# Mutations in a minibinder against an SRPBCC domain-containing protein

The target, an SRPBCC domain-containing protein from a Bacteroidota bacterium: MAQEYSNRINVTVNAPVDAVWQALTDPTMIRQYYFGVNTIGEWKEGNTIIYKGEWQGKKFQGKGKVLQMEDEKLLRHSYWSDMSGQPDEPEFYHIITYELKGEDGHTKLTLTEENLASEDMKEKSARLWQTIFDNLKKLLEKEPVK

The starting design, an 89-residue minibinder: GESEAERITRRAMELYDEDPRRALDYLLSAARDPDVNLEAYVTRGDDGTKSYNFYSDDVGILTVIVSADGITLINEKQTFYEYFFGDDQ

In silico complex, binder last:
Amino acid sequence: MAQEYSNRINVTVNAPVDAVWQALTDPTMIRQYYFGVNTIGEWKEGNTIIYKGEWQGKKFQGKGKVLQMEDEKLLRHSYWSDMSGQPDEPEFYHIITYELKGEDGHTKLTLTEENLASEDMKEKSARLWQTIFDNLKKLLEKEPVK
Amino acid sequence: GESEAERITRRAMELYDEDPRRALDYLLSAARDPDVNLEAYVTRGDDGTKSYNFYSDDVGILTVIVSADGITLINEKQTFYEYFFGDDQ
């Protein structure tokens, strides 16, 4: 059965749209704000992206397929991970959509996440995404000390 | 064994419990030491708030917020992973 919960998260980043787009698709930048998670694969429609993370000996792996990509405007991909508690089957993949709108040197980033199985999973995922995006914002808005 | 980032975090948190200013001073001093794998950056708010962001091996590990209300140390990486690896109901 289709899973009925969804999230929508909005973040304004004081950076141009091309910088935010690079942060979403460049593994070296993802690692910095996604707390050391490594991504493997090219962000291109049809490709698989592998996510690998480890913290204090605990490991996880996730994967998804790039479903739609419009440079600097829209990135849509599926996502499943071994932390989900659900089988690795298409009907249990979340659908994640990033939308970017650039305005005078800042970017509105909207994340939509669909096919969440429960209210608890919805709340957990939203808190995780907000934390990731807060860190993305810090990365793109930082200045050197001194 | 314990990574350099984990050691820095542990020490900063210990100092924070004693005096938040000492934690910030330690982190800024460590970031200036060329033998320590720590980089410091700052973001500034319109209200005078400063957010110091610390990276080790290009991964963000700690944030220190300095505002009119005081100094707050945020161990965002630990909070993220403790929640991430917890029960996901």

The site has two main parts. The binder's third helix lies against a largely hydrophobic patch that includes target Phe35, Trp55, Phe60 and Leu128. The binder's three strands meet a more polar surface, formed by target Arg31, Gln32 and the stretch from Lys138 to Val145.

All structures and outcomes here are computed predictions, not experimental measurements. Each variant mutates the binder and is compared with the reference, the best design so far.

## Thr43→Ile

Thr43→Ile ranks far lower than the starting design and is dropped. In the binder's first strand, Thr43 rests against target Glu141 and Lys142. Isoleucine keeps the branched shape but replaces a hydroxyl with hydrocarbon, which may suit these charged neighbours poorly. The variant has no reliable pose in which to check this.

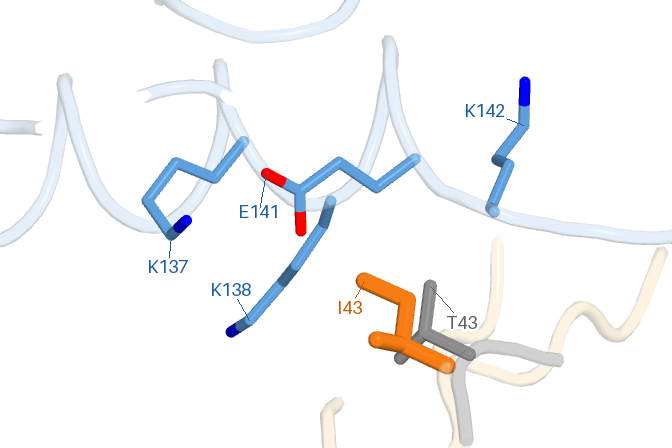
Thr43→Ile near target Lys138, Glu141 and Lys142, with the old side chain gray, the new one orange and target residues blue. Only one of the repeated predictions is pictured each time, with dashes for its possible hydrogen bonds; a bond that most other predictions lack is treated as absent in the text.

## Asp57→Gly, Val59→Met and Gly60→Ser

Together, Asp57→Gly, Val59→Met and Gly60→Ser are far inferior by the score. They alter the loop and the start of the binder's third strand, where the Asp57 backbone hydrogen-bonds to target Arg31, Val59 touches target Arg31, Phe35 and Gly36, and Gly60 shares a backbone hydrogen bond with target Gln32. No dependable pose emerges, and no single mutation can be blamed. The starting design remains the reference.

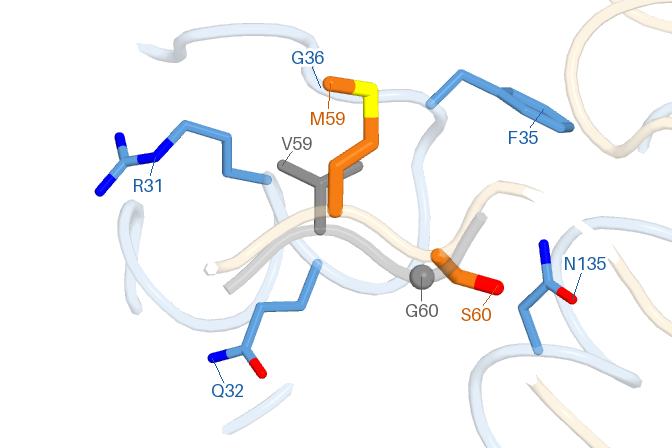
Val59→Met and Gly60→Ser beside target Arg31, Gln32, Phe35 and Gly36.

## Gly60→Leu

With Gly60→Leu, the design ranks far higher. Binder residue 60 keeps its backbone hydrogen bond to target Gln32, and its new side chain reaches target Asn135. Binder Glu76 also gains a hydrogen bond to that asparagine, although binder Val59 and Phe80 give up some contacts. Leucine probably fills space that glycine leaves empty, and it favors a strand conformation more than glycine does. This variant becomes the reference.

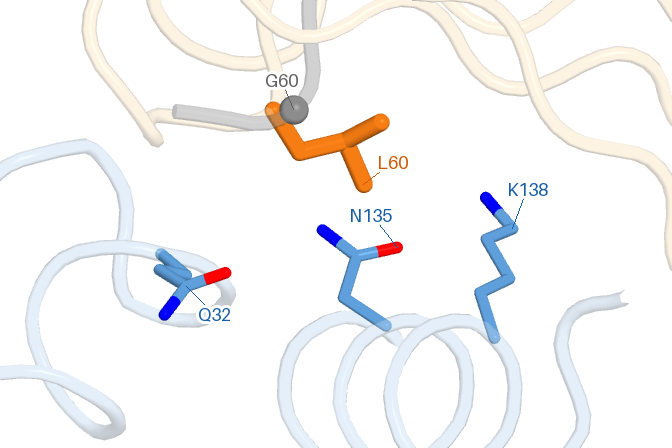
Gly60→Leu with target Gln32, Asn135 and Lys138.

## Phe80→Tyr

Phe80→Tyr leaves the ranking essentially unchanged and is not kept. In the binder's third helix, Phe80 sits among target Tyr34, Phe35, Phe60 and Leu128. Tyrosine retains these partners except for Phe60, so the patch seems to tolerate a hydroxyl without rewarding it.

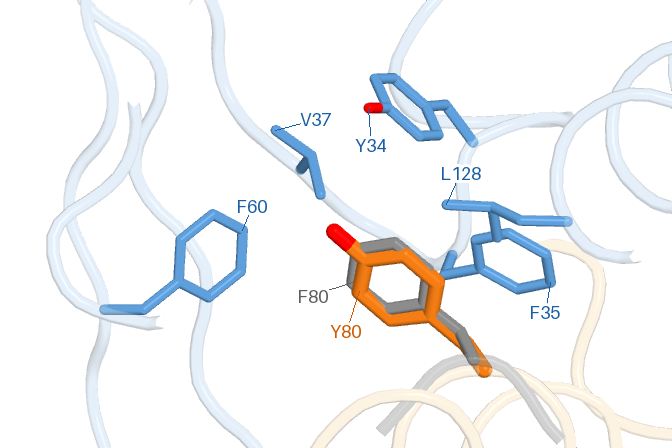
Phe80→Tyr among target Tyr34, Phe35, Phe60 and Leu128.

## Tyr83→Phe

The Tyr83→Phe variant is level with the reference, which stays in place. One turn further along the binder helix, Tyr83 lies against target Lys124 and Leu128, whereas phenylalanine touches only Leu128. The hydroxyl and the lysine contact appear dispensable.

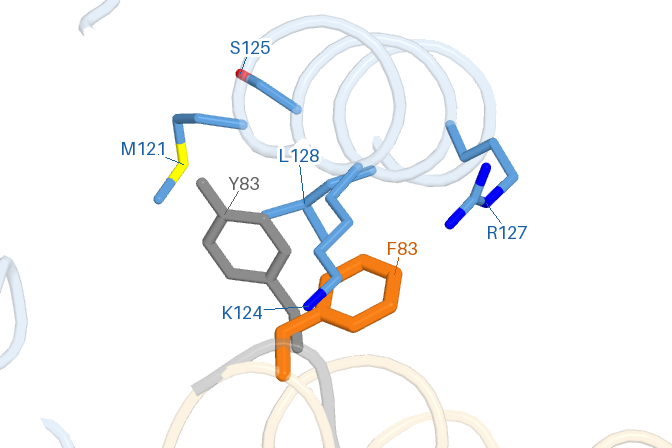
Tyr83→Phe near target Lys124, Arg127 and Leu128.

## Glu76→Asp

Glu76→Asp makes no appreciable difference and is set aside. Binder Glu76, also in the third helix, forms a hydrogen bond to target Asn135 and a salt bridge to target Lys138. Aspartate, one carbon shorter, loses both and settles against target Thr131. These polar links may contribute little because water competes for the same groups.

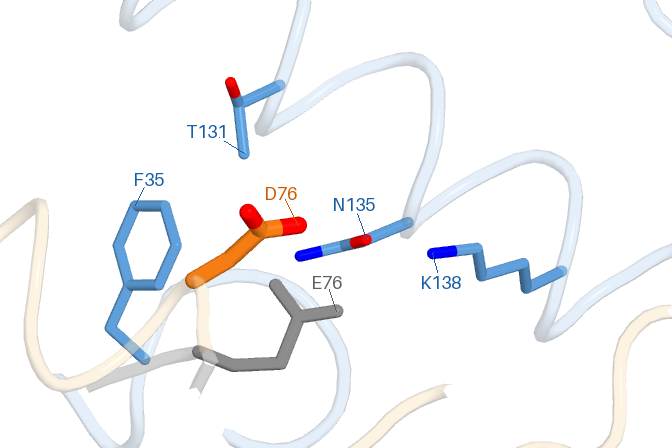
Glu76→Asp with target Thr131, Asn135 and Lys138.

## Thr63→Ser, Phe80→Ala and Tyr83→Phe

The combination of Thr63→Ser, Phe80→Ala and Tyr83→Phe is superior by the score. In the binder's third strand, Ser63 preserves the hydrogen bond to target Lys138 while losing threonine's packing against it. Binder Ala80 touches target Phe35 and Trp55, and binder Phe83 now spreads across target Arg127, Leu128 and Thr131. Binder Gln78 and Tyr81 both gain contact with target Gln56.

Removing the ring at position 80 may let the helix seat differently. Tyr83→Phe was neutral alone, however, and the other two mutations are never isolated, so the gain belongs to the set. All three pass into the new reference, alongside Leu60.

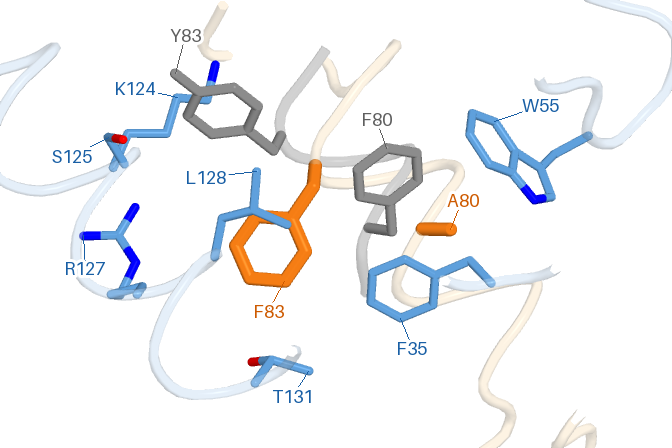
Tyr83→Phe and Phe80→Ala against target Phe35, Trp55, Arg127, Leu128 and Thr131.

## Arg44→Asp

Arg44→Asp ranks about the same as the reference and is not adopted. Arg44, in the binder's first strand, forms a salt bridge with target Glu143, while aspartate has no persistent target partner. That even a charge reversal is tolerated suggests the bridge is peripheral.

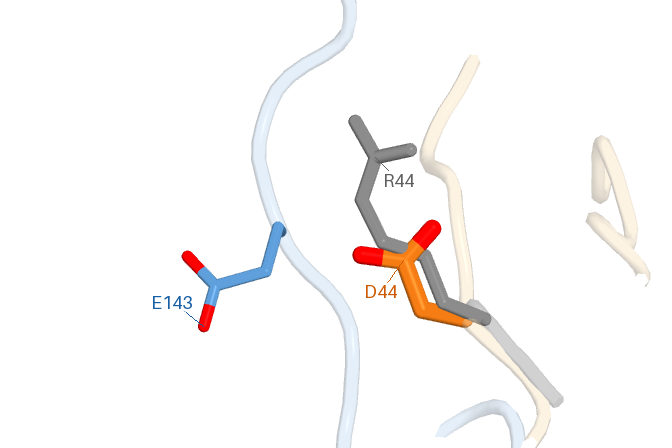
Arg44→Asp beside target Glu143.

## Val59→Lys

By the score, Val59→Lys is far inferior, and it is discarded. Binder Val59 lies against target Gly36, and with lysine no credible pose is found. A long, positively charged side chain plausibly fits badly so close to the target backbone and to target Arg31.

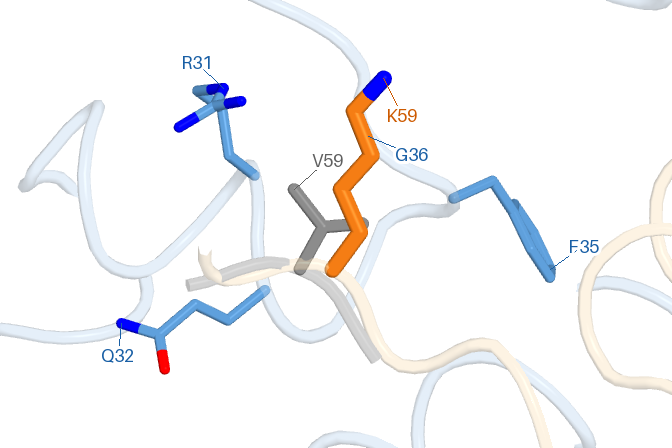
Val59→Lys near target Arg31, Gln32, Phe35 and Gly36.

## Arg44→Lys

Arg44→Lys neither raises nor lowers the ranking noticeably, so arginine stays. Binder Lys44 maintains the salt bridge to target Glu143. Since aspartate does about as well without it, the predictions seem indifferent to charge here.

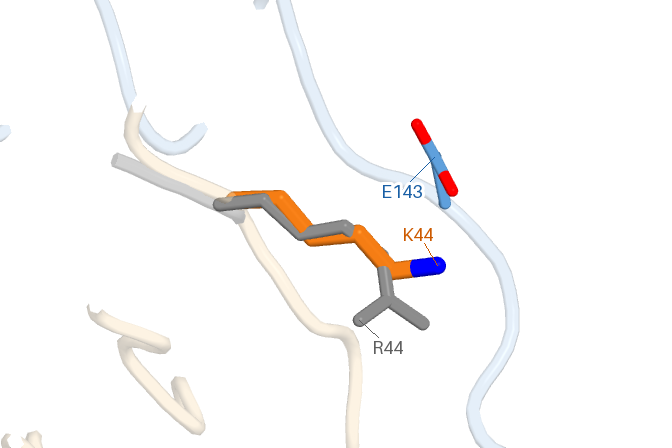
Arg44→Lys beside target Glu143.

## Ala40→Gly, Val59→Phe and Phe83→Asn

The variant carrying Ala40→Gly, Val59→Phe and Phe83→Asn ranks lower and is not retained. Position 40, in the binder's first strand, only grazes target Val145 before and after. Binder Phe59 extends beyond target Gly36 to Arg31, Gln32 and Phe35. Binder Asn83 hydrogen-bonds to target Thr131 and, through its backbone, to Arg127, but leaves Leu128. The link from binder Glu76 to target Asn135 also disappears.

Lost hydrophobic cover at 83, crowding at 59 or a more flexible strand at 40 could each contribute. The added contacts do not yield a better design.

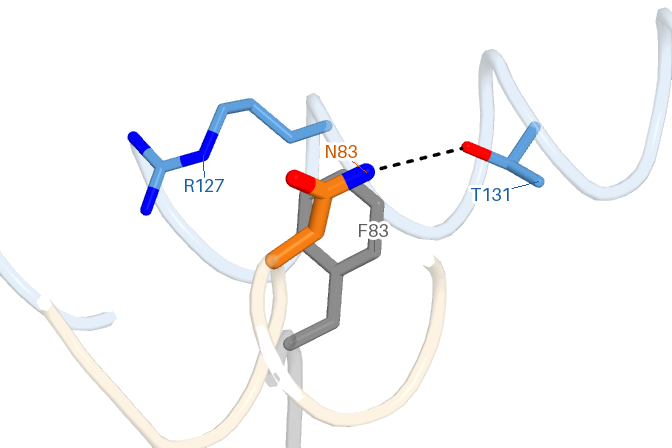
Phe83→Asn with target Arg127 and Thr131, the old binder laid onto the new pose.

## Leu60→Lys

Leu60→Lys ranks far below the reference, which keeps its leucine. The pose shifts, and binder residue 60 loses both the backbone hydrogen bond to target Gln32 and the contact with target Asn135. The lysine instead hydrogen-bonds to target Thr131 and forms a salt bridge with Asp134, close to the like charge of Arg127. Binder Val42 also loses its backbone bond to target Glu143. The new polar contacts apparently cannot compensate for the displaced strands.

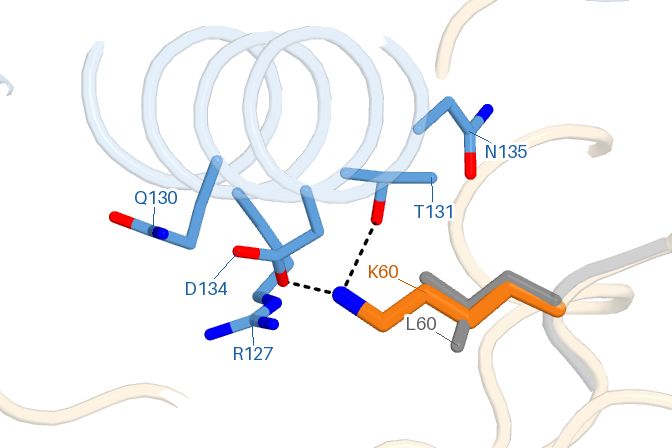
Leu60→Lys with target Arg127, Thr131, Asp134 and Asn135, the old binder laid onto the new pose.

## Phe84→Met

The ranking holds steady with Phe84→Met, and the reference is unchanged. Near the end of the binder's third helix, Phe84 nestles against target Trp55, Phe60 and Leu128. Methionine keeps the two aromatic partners but loses Leu128, and binder Phe85 parts from target Phe60. A flexible hydrophobic chain seems an adequate substitute for the ring.

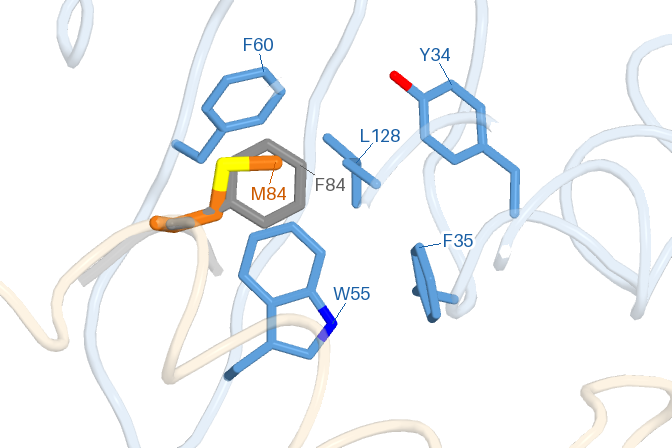
Phe84→Met among target Trp55, Phe60 and Leu128.

## Thr9→Val, Leu60→Ile and Phe83→Ala

Thr9→Val, Leu60→Ile and Phe83→Ala jointly give a design that is inferior by the score and goes no further. Position 9, in the binder's first helix, has no lasting target contact in either form. Binder Ile60 only brushes target Gln32, Asn135 and Lys138, without leucine's backbone hydrogen bond. Binder Ala83 gives up target Arg127, Leu128 and Thr131 and touches Phe35 instead. Either isoleucine's branching near the backbone or the missing ring could be responsible, and this variant cannot separate the three mutations.

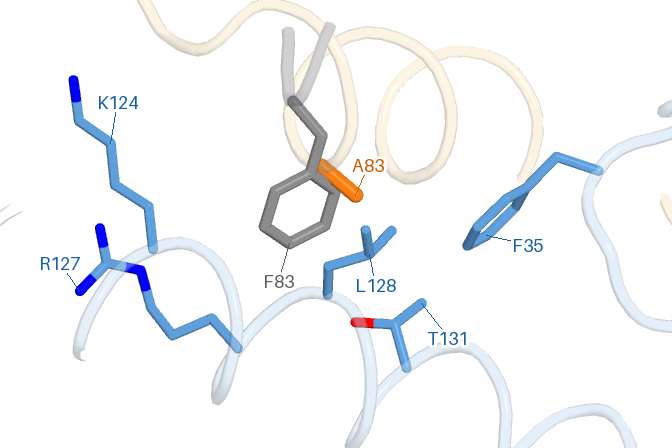
Phe83→Ala with target Phe35, Arg127, Leu128 and Thr131.

## Met13→Trp, Ala40→Gly and Asn53→Met

With Met13→Trp, Ala40→Gly and Asn53→Met, the design ranks far lower, so the reference stands. Position 13, in the binder's first helix, stays clear of the target. Binder Gly40 gains a backbone hydrogen bond to target Val145, and Met53, in the binder's second strand, adds target Lys142 to the existing Lys138 contact. Binder Arg44 loses its salt bridge, and binder Tyr55 leaves target Leu139. These exchanges do not readily explain so large a drop; tryptophan or glycine may be disturbing the binder's own fold.

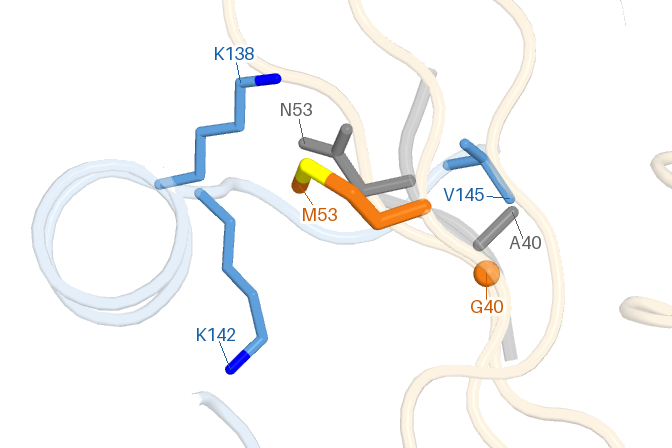
Asn53→Met and Ala40→Gly near target Lys138, Lys142 and Val145.

## Phe85→Ala

Phe85→Ala is on a par with the reference and is not carried forward. At the end of the binder's third helix, Phe85 contacts target Trp55, Lys58, Lys59, Phe60 and Met83. Alanine keeps only Lys58, while binder Phe83 gains target Lys124. The contacts do not explain why losing so much packing matters so little.

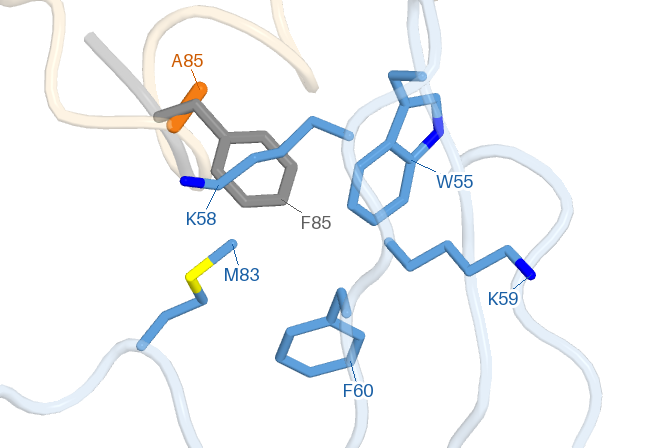
Phe85→Ala with target Trp55, Lys58, Lys59, Phe60 and Met83.

## What the target wants from a binder

The best design overall carries Gly60→Leu, Thr63→Ser, Phe80→Ala and Tyr83→Phe. It ranks far higher than the start, and its interface is predicted with confidence.

Its sequence: GESEAERITRRAMELYDEDPRRALDYLLSAARDPDVNLEAYVTRGDDGTKSYNFYSDDVLILSVIVSADGITLINEKQTAYEFFFGDDQ

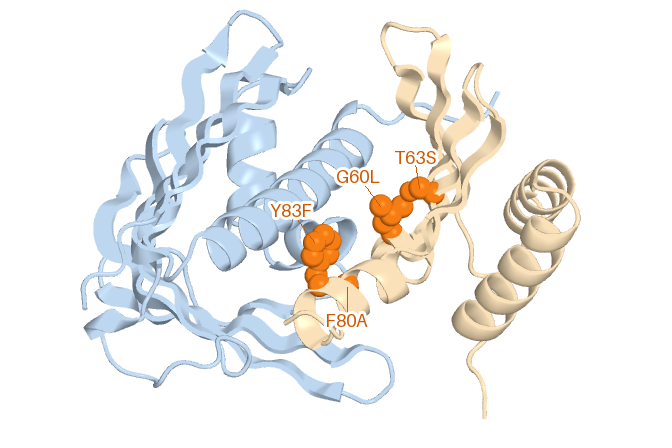
The final complex, with the target pale blue, the binder pale orange and the side chains that differ from the start as orange spheres.

The predictions are most sensitive along the binder's strands. They favor leucine at 60, with its backbone bonded to target Gln32 and its side chain against target Asn135. They also favor keeping the compact valine at 59, beside target Gly36, and the polar threonine at 43, near the target's charged final stretch.

On the binder's third helix, the favored arrangement has a small Ala80 against target Phe35 and Trp55, and an aromatic Phe83 over target Arg127, Leu128 and Thr131. This pair is supported only in combination with Ser63, which hydrogen-bonds to target Lys138. Binder position 84 accepts either phenylalanine or methionine against the hydrophobic patch. The salt bridges from binder residues 44 and 76 and the ring at 85 each appear dispensable.

The predictions most clearly disfavor lysine at binder position 59 or 60 and isoleucine at 43. Isoleucine at 60, phenylalanine at 59, glycine at 40 and small residues at 83 also warrant caution, though they appear only alongside other mutations. Overall, the predictions favor preserving the strands' backbone hydrogen bonds and close fit over adding polar contacts.